The target is an Abi family protein from Bacteroidales.

Target sequence: MKKTYTIDQQIARLKSNGMAFDDEEKAKEILLDVGYYRLGFYSFPYEIKFPCLEHRDHKLKPGTTFKNVYDLYEFDSRLRRLLLNALDRYRGQYPHKIYYKYIATVY

Starting binder sequence: EEEYLRYAEKKMDKLIEEFKRKTKDDDSAAVQRYFLERRLRNLKRAKREVFERFGGDFPPSLYKFFDELTKLLKKIIEKAEEFEQ

Structure prediction before any mutation:
């Protein structure tokens, strides 16, 4: 179940999970632009229990920063864009929803 | 299309190096590999669904393109592992 949190509540939850912040004002801007739950997907590899999906407590490895998570988001976003551009070159040969379904989504 | 794949390879190489430089941690390659492998799995699933939609009348050039893009991603994954050292 998704809950709606204010930006300040989002920062507090990330801190409670062990995330460090160098610049909270910039982090708030990024959260507003990208979205709390979308960024949360990119924190998973930094969880202590990674890659375990069962009974996630969301606790992060010591030293994990918000910047780590944002840089990973940006890496994956650029990677996805390159793959989408490649597939778009053949767009007329197959229904485009197929490659959007698999490449453009986080999942 | 071969020209675009060469361009895409250069851009992916830059993405890998830039991420590792920005993170400066021991796990950066493993984290990159996790997402690269996810995108490889997504590409394989898309290829299967396109093949099934054409019912075996799959255009050879499209099949070849998916294979070349798959080879590119595998090459990039291998390069990401090399940069761990």
């Amino acid at each position: 179940m998704k809950k709606t949190y204010t930006i300040d509540q989002q920062i507090a939850r990330l801190k409670s999970n062990g995330m460090a912040f160098d610049d909270e004002e910039k982090a708030k801007e990024i959260l507003l632009d990208v979205g709390y739950y979308r960024l949360g997907f990119y924190s998973f590899p930094y969880e202590i229990k990674f890659p375990c999906l069962e009974h996630r407590d969301h606790k992060l490895k010591p030293g994990t920063t918000f910047k780590n998570v944002y840089d990973l988001y940006e890496f994956d976003s650029r990677l996805r864009r390159l793959l989408l551009n490649a597939l778009d070159r053949y767009r007329g040969q197959y229904p485009h929803k197929i490659y959007y379904k698999y490449i453009a989504t986080v999942y | 299309e071969e020209e675009y794949l060469r361009y895409a390879e250069k851009k992916m190489d830059k993405l890998i190096e830039e991420f590792k430089r920005k993170t400066k941690d021991d796990d950066s390659a493993a984290v990159q590999r996790y997402f690269l492998e996810r995108r490889l799995r997504n590409l394989k699933r898309a290829k299967r669904e396109v093949f099934e939609r054409f019912g075996g009348d799959f255009p050879p050039s499209l099949y070849k393109f998916f294979d070349e893009l798959t080879k590119l991603l595998k090459k990039i994954i291998e390069k990401a592992e090399e940069f761990e050292q």

All structures and binding effects described here are computed estimates, and confirming them would take experiments.

## Trial 1: K14E

Lys14, in the binder's first helix, makes no lasting contact with the target. Reversing its charge is predicted to be neutral, and the starting design remains the running best. Glu14 also stays clear of the target, which probably explains why the sign of the charge matters so little.

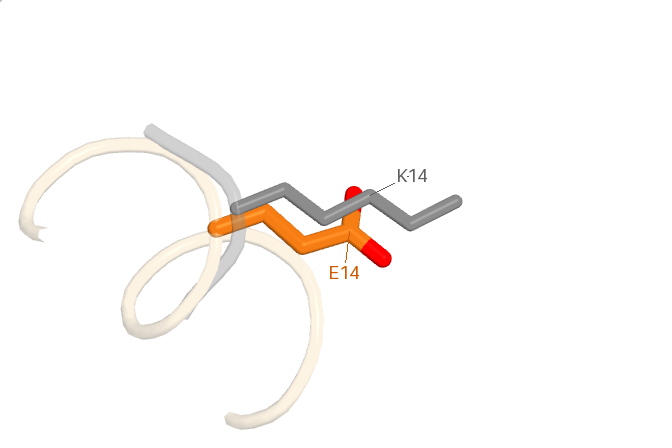
The K14E swap, with the old side chain gray and the new one orange; target residues, blue in the close-ups, are too distant to appear here. In every panel, a dashed line is a polar contact in that particular model; some don't hold up in repeat predictions, and the text doesn't count them.

## Trial 2: F35I/L62K

Binder Phe35, in the second helix, lies against target Tyr42, Pro45, Leu72 and Asp76. Binder Leu62, in the third, touches target Tyr90 and Tyr94.

Predicted affinity rises sharply, and both swaps enter the running best. Ile35 gives up target Pro45 and gains Phe75. Lys62 stays against target Tyr94 and hydrogen-bonds to it through the binder backbone. A compact, branched side chain may fit position 35 better than a ring, but the two contributions cannot be separated.

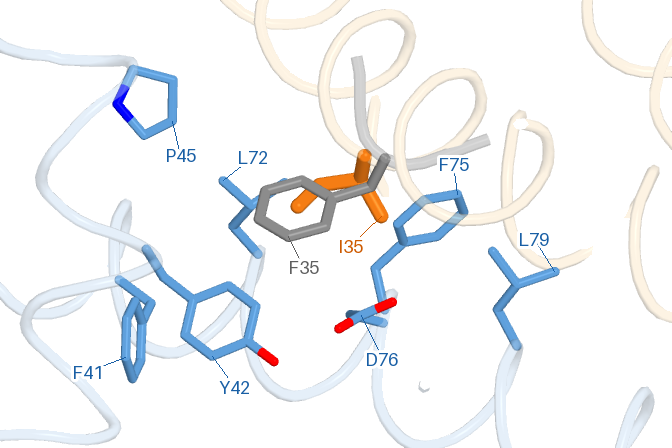
F35I among target Tyr42, Pro45, Leu72, Phe75 and Asp76.

## Trial 3: Y4D/R39K

Binder Tyr4 rests on target Asn85, Ala86 and Arg89 and hydrogen-bonds to the backbone of Leu82. Binder Arg39 forms a salt bridge with target Asp76 and touches Leu79, Arg80 and Leu83.

The pair is predicted to weaken binding and is dropped. Asp4 forms a salt bridge with target Arg89 but loses the ring's other contacts. Lys39 keeps the bridge to target Asp76, while binder Leu36 loses target Phe75 and Leu79. Lost packing may outweigh the added charge pair, though either swap could be responsible.

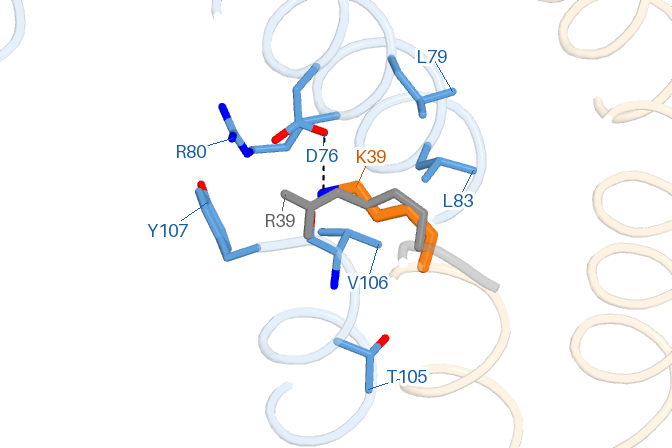
R39K near target Asp76, Leu79, Arg80 and Val106.

## Trial 4: A8Y

Binder Ala8, in the first helix, only grazes target Leu82. With tyrosine in its place, predicted affinity is essentially unchanged, so alanine stays. Tyr8 hydrogen-bonds to target Asn85 and touches Ala86 and Arg89, but binder Tyr4 loses its hold on target Leu82 and Asn85. The two tyrosines seem to compete for one patch.

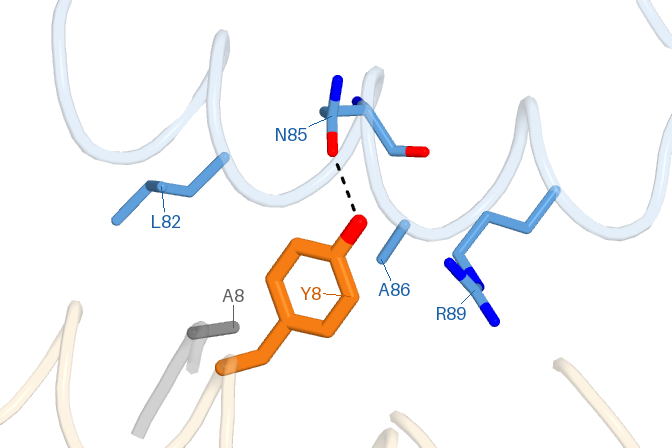
A8Y beside target Leu82, Asn85, Ala86 and Arg89.

## Trial 5: R53K

Binder Arg53, late in the second helix, just reaches target Ile98. The calculation shows no real preference for lysine, and the running best stands. Lys53 leans on target Tyr102 instead, apparently trading one peripheral contact for another at the same charge.

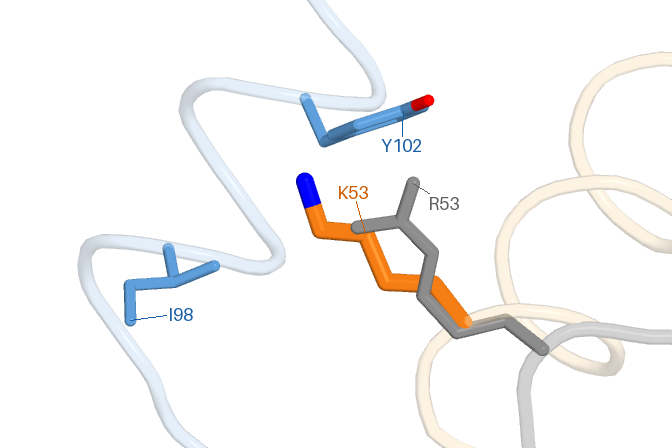
R53K with target Ile98 and Tyr102.

## Trial 6: R45K

Binder Arg45, in the second helix, touches target Val106. Lysine here is predicted to be neutral and is not adopted. Lys45 has no persistent partner on the target, suggesting that the valine contact contributes little.

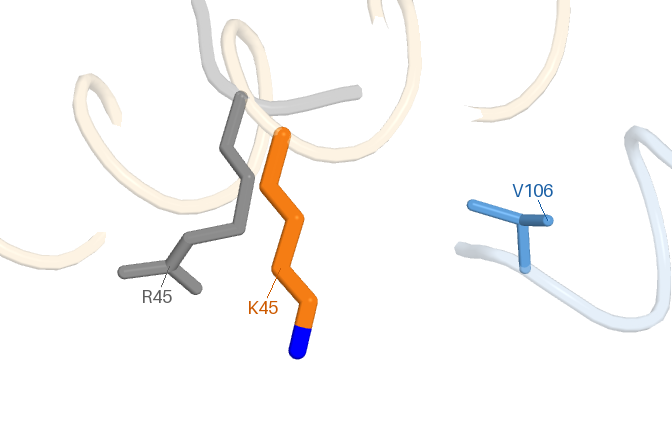
R45K near target Val106.

## Trial 7: A8Y/E18D

Binder Ala8 brushes target Leu82, while binder Glu18 has no stable target contact in the running best. The double swap is expected to leave affinity much as it is, and neither change is kept. Tyr8 touches target Leu82 and Ala86 and hydrogen-bonds to Asn85, again at the expense of binder Tyr4. Asp18 finds no partner, so shortening this acid seems to matter little.

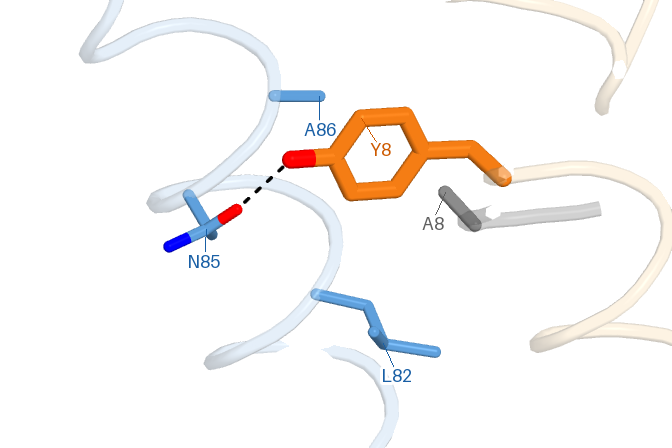
A8Y against target Leu82, Asn85 and Ala86.

## Trial 8: F19M

Binder Phe19, in the first helix, sits against target Asp71, Leu72 and Phe75. Methionine is strongly disfavored by the calculation, and phenylalanine stays. Met19 touches the same residues, so the contacts alone do not explain the result. A flat, rigid ring may cover this surface more snugly than a flexible chain.

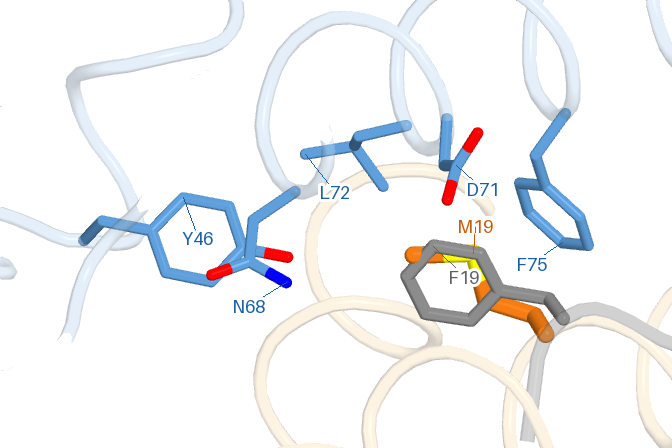
F19M facing target Asp71, Leu72 and Phe75.

## Trial 9: M12L

Binder Met12, in the first helix, reaches a hydrophobic patch formed by target Leu79, Leu82 and Leu83. Leucine is expected to reduce affinity and is set aside. Leu12 retains only target Leu82, and binder Tyr4 loses its hydrogen bond to that residue's backbone. The patch appears to need methionine's reach as well as its nonpolar character.

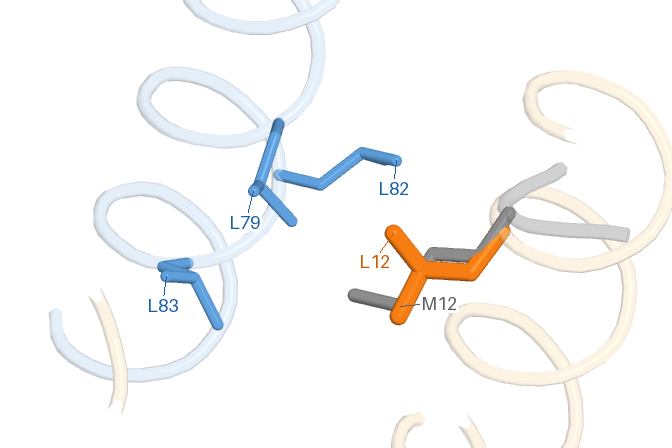
M12L at target Leu79, Leu82 and Leu83.

## Trial 10: R53Y

Binder Arg53, with its glancing contact to target Ile98, now becomes aromatic. Predicted affinity holds about level, and arginine remains. Tyr53 settles against target Ile98, but the similar outcomes for arginine, lysine and tyrosine suggest that little depends on this position.

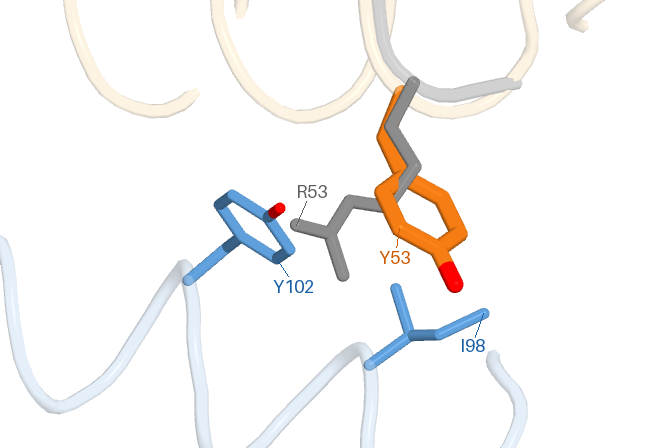
R53Y alongside target Ile98 and Tyr102.

## Trial 11: L69F

Binder Leu69, in the third helix, nestles against target Leu83, Ala86 and Leu87. With phenylalanine, predicted affinity falls steeply, so leucine is retained. Phe69 keeps target Leu83 and Ala86 but loses Leu87. The larger ring probably cannot seat itself as well, showing how added hydrophobic bulk can mean less contact.

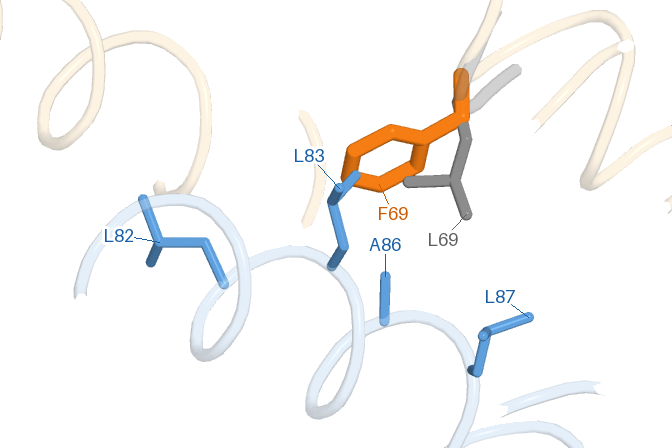
L69F next to target Leu83, Ala86 and Leu87.

## Trial 12: M12E/K22S

Binder Met12 covers target Leu79, Leu82 and Leu83, and binder Lys22 forms a salt bridge with target Glu74.

The combination is predicted to be highly deleterious and is discarded. The binder shifts on the target, leaving Glu12 only skimming target Leu82 and Arg89. Ser22 touches target Arg78 but cannot replace the salt bridge, and binder Tyr4 loses much of its contact. A charge facing the leucines is a plausible cause, although this trial cannot separate it from the lost bridge.

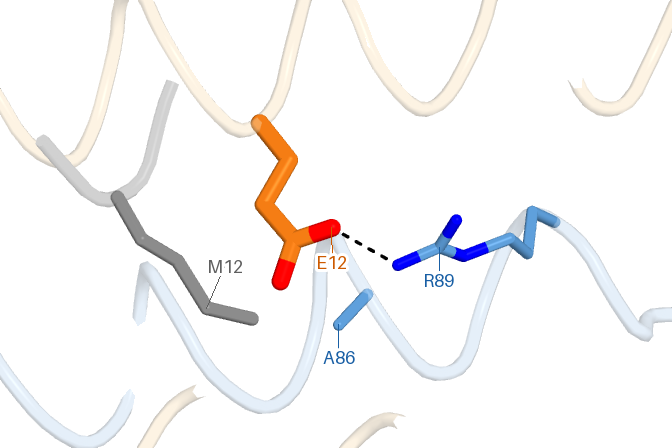
M12E with target Ala86 and Arg89, the old binder laid onto the new pose.

## Trial 13: V31A

Binder Val31, early in the second helix, contacts target Pro45, Tyr46 and Leu72. Alanine is predicted to strengthen binding substantially, and it joins Ile35 and Lys62 in the running best.

Ala31 keeps the same partners. Binder Asp27 and Ser28 now also meet target Tyr46, with Ser28 forming a hydrogen bond. The smaller side chain probably lets this end of the helix settle closer, and alanine's greater helix propensity may help.

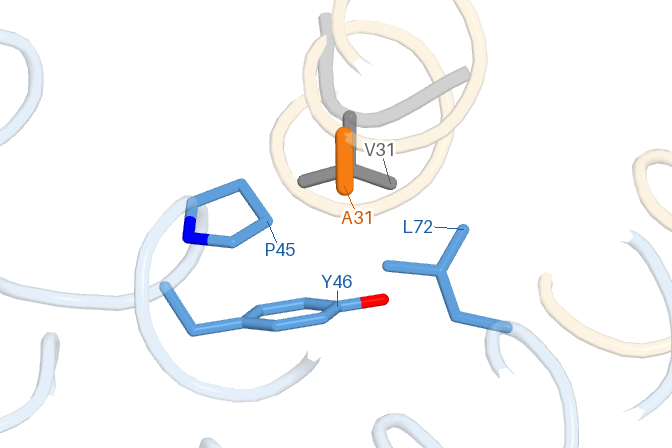
V31A against target Pro45, Tyr46 and Leu72.

## Trial 14: Y7Q/N42M

Binder Tyr7 has no regular contact with the target. Binder Asn42 lies against target Tyr102 and hydrogen-bonds to its backbone. Predicted affinity falls with these swaps, and neither is carried forward. Gln7 remains out of contact, while Met42 still touches target Tyr102 but loses the hydrogen bond. That loss is the likelier cause, though an indirect effect of Gln7 is possible.

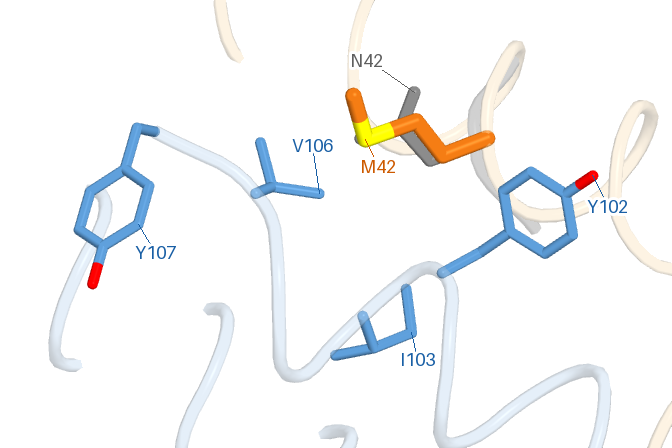
N42M near target Tyr102, Ile103, Val106 and Tyr107.

## Trial 15: F19M/S61P

Binder Phe19 contacts target Asp71, Leu72 and Phe75, and binder Ser61, near the start of the third helix, grazes target Tyr90.

The pair is expected to reduce affinity greatly, leaving the running best unchanged. Met19 loses target Leu72, Pro61 makes no lasting contact, and binder Asn42 lets go of target Tyr102. F19M was strongly disfavored alone and may account for this result, so proline's own effect is unclear.

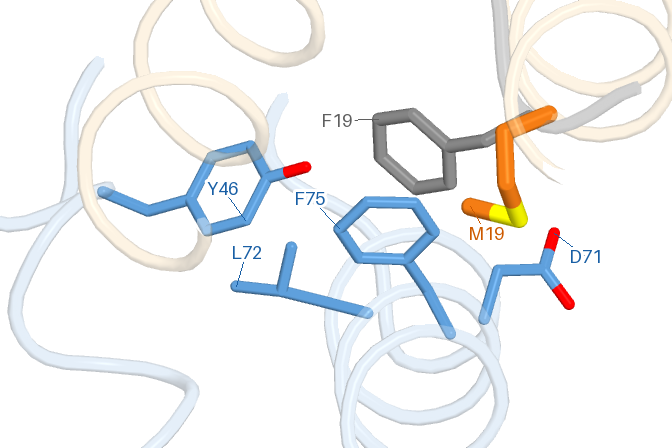
F19M with target Tyr46, Asp71, Leu72 and Phe75.

## Trial 16: L15A/A31Q

Binder Leu15 lies across target Phe75 and Arg78, while binder Ala31 meets target Pro45, Tyr46 and Leu72.

These swaps are heavily disfavored by the calculation and are not kept. Ala15 no longer reaches target Arg78. Gln31 keeps alanine's partners, but binder Asp27 and Ser28 lose target Tyr46. This fits the idea that bulk at position 31 holds the helix away, although the reduced packing at position 15 could matter as much.

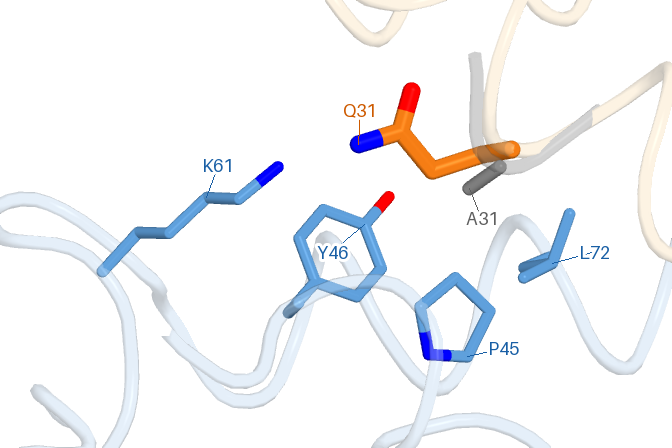
A31Q among target Pro45, Tyr46, Lys61 and Leu72.

## Trial 17: M12E

Binder Met12, resting on target Leu79, Leu82 and Leu83, is now changed to glutamate alone. Predicted affinity drops markedly, and methionine stays. Glu12 makes no sustained target contact, and binder Ile16 loses target Phe75. A carboxylate is costly to bury among leucines, which likely explains the loss and could have sufficed in trial 12.

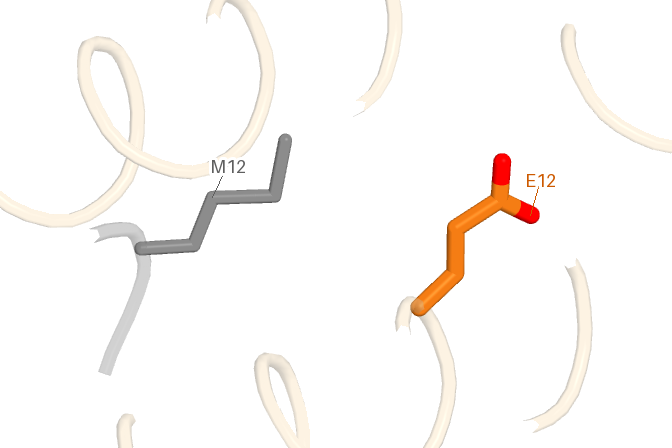
M12E, with the old binder laid onto the new pose and no target residue near enough to draw.

## Trial 18: I35L/N42I

Binder Ile35 touches target Phe41, Tyr42, Leu72, Phe75 and Asp76, and binder Asn42 hydrogen-bonds to the backbone of target Tyr102.

Together the swaps are predicted to weaken binding considerably, and both are dropped. Leu35 loses target Phe41 and Phe75. Ile42 touches target Tyr102 and Thr105, but its side chain cannot hydrogen-bond. Either the altered branching at position 35 or the missing polar group at position 42 could explain the outcome.

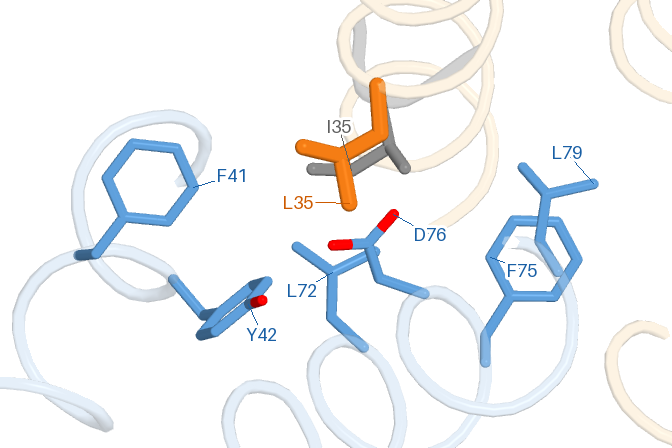
I35L among target Phe41, Tyr42, Leu72, Phe75 and Asp76.

## Trial 19: F19Y

Binder Phe19, against target Asp71, Leu72 and Phe75, gains a hydroxyl group. The swap is predicted to be neutral, so the running best keeps phenylalanine. Tyr19 preserves the ring's contacts and hydrogen-bonds to target Tyr46, while binder Ser28 loses its packing there. Set beside methionine, this suggests that the ring matters and the hydroxyl adds little.

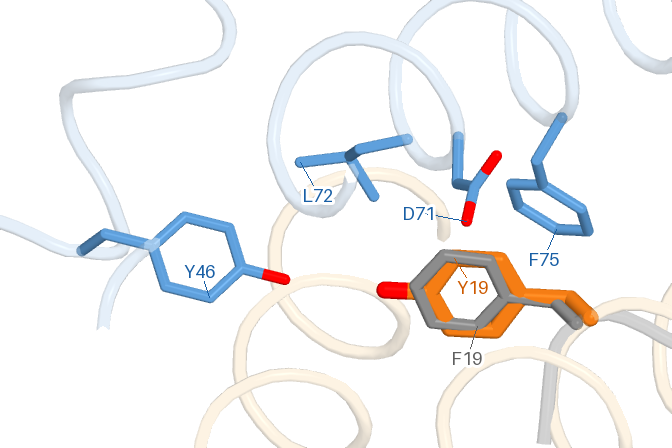
F19Y with target Tyr46, Asp71, Leu72 and Phe75.

## What the predictions favor

The best design overall comes from trial 13 and carries V31A/F35I/L62K. Its predicted affinity is far higher than that of the starting design, and its interface is modelled with confidence.

Final binder sequence: EEEYLRYAEKKMDKLIEEFKRKTKDDDSAAAQRYILERRLRNLKRAKREVFERFGGDFPPSKYKFFDELTKLLKKIIEKAEEFEQ

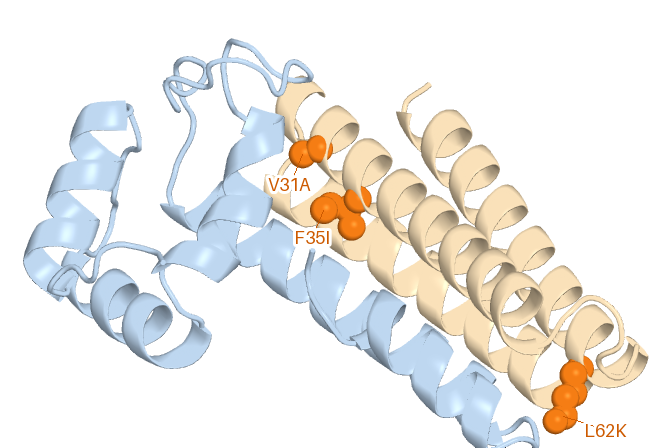
The final complex, with the target pale blue, the binder pale orange and the side chains that differ from the start as orange spheres.

The predictions favor well-fitted nonpolar side chains along the target surface from Leu72 to Leu87. On the binder, that means methionine's reach at position 12, an aromatic ring at 19 and leucine at 69. Near target Pro45 and Tyr46, they favor a small alanine at binder position 31. Binder Ile35 and Lys62 are favored as a pair.

Evidence from combined swaps, which is less certain, supports keeping binder Tyr4 and Leu15, the salt bridges from binder Lys22 and Arg39 to target Glu74 and Asp76, and the hydrogen bond from binder Asn42 to target Tyr102. Binder positions 8, 14, 18, 45 and 53 tolerate the swaps tried without a predicted gain.

The calculations argue against an acid or a shorter reach at binder position 12, losing the ring at 19, and extra bulk at 69 or, probably, at 31.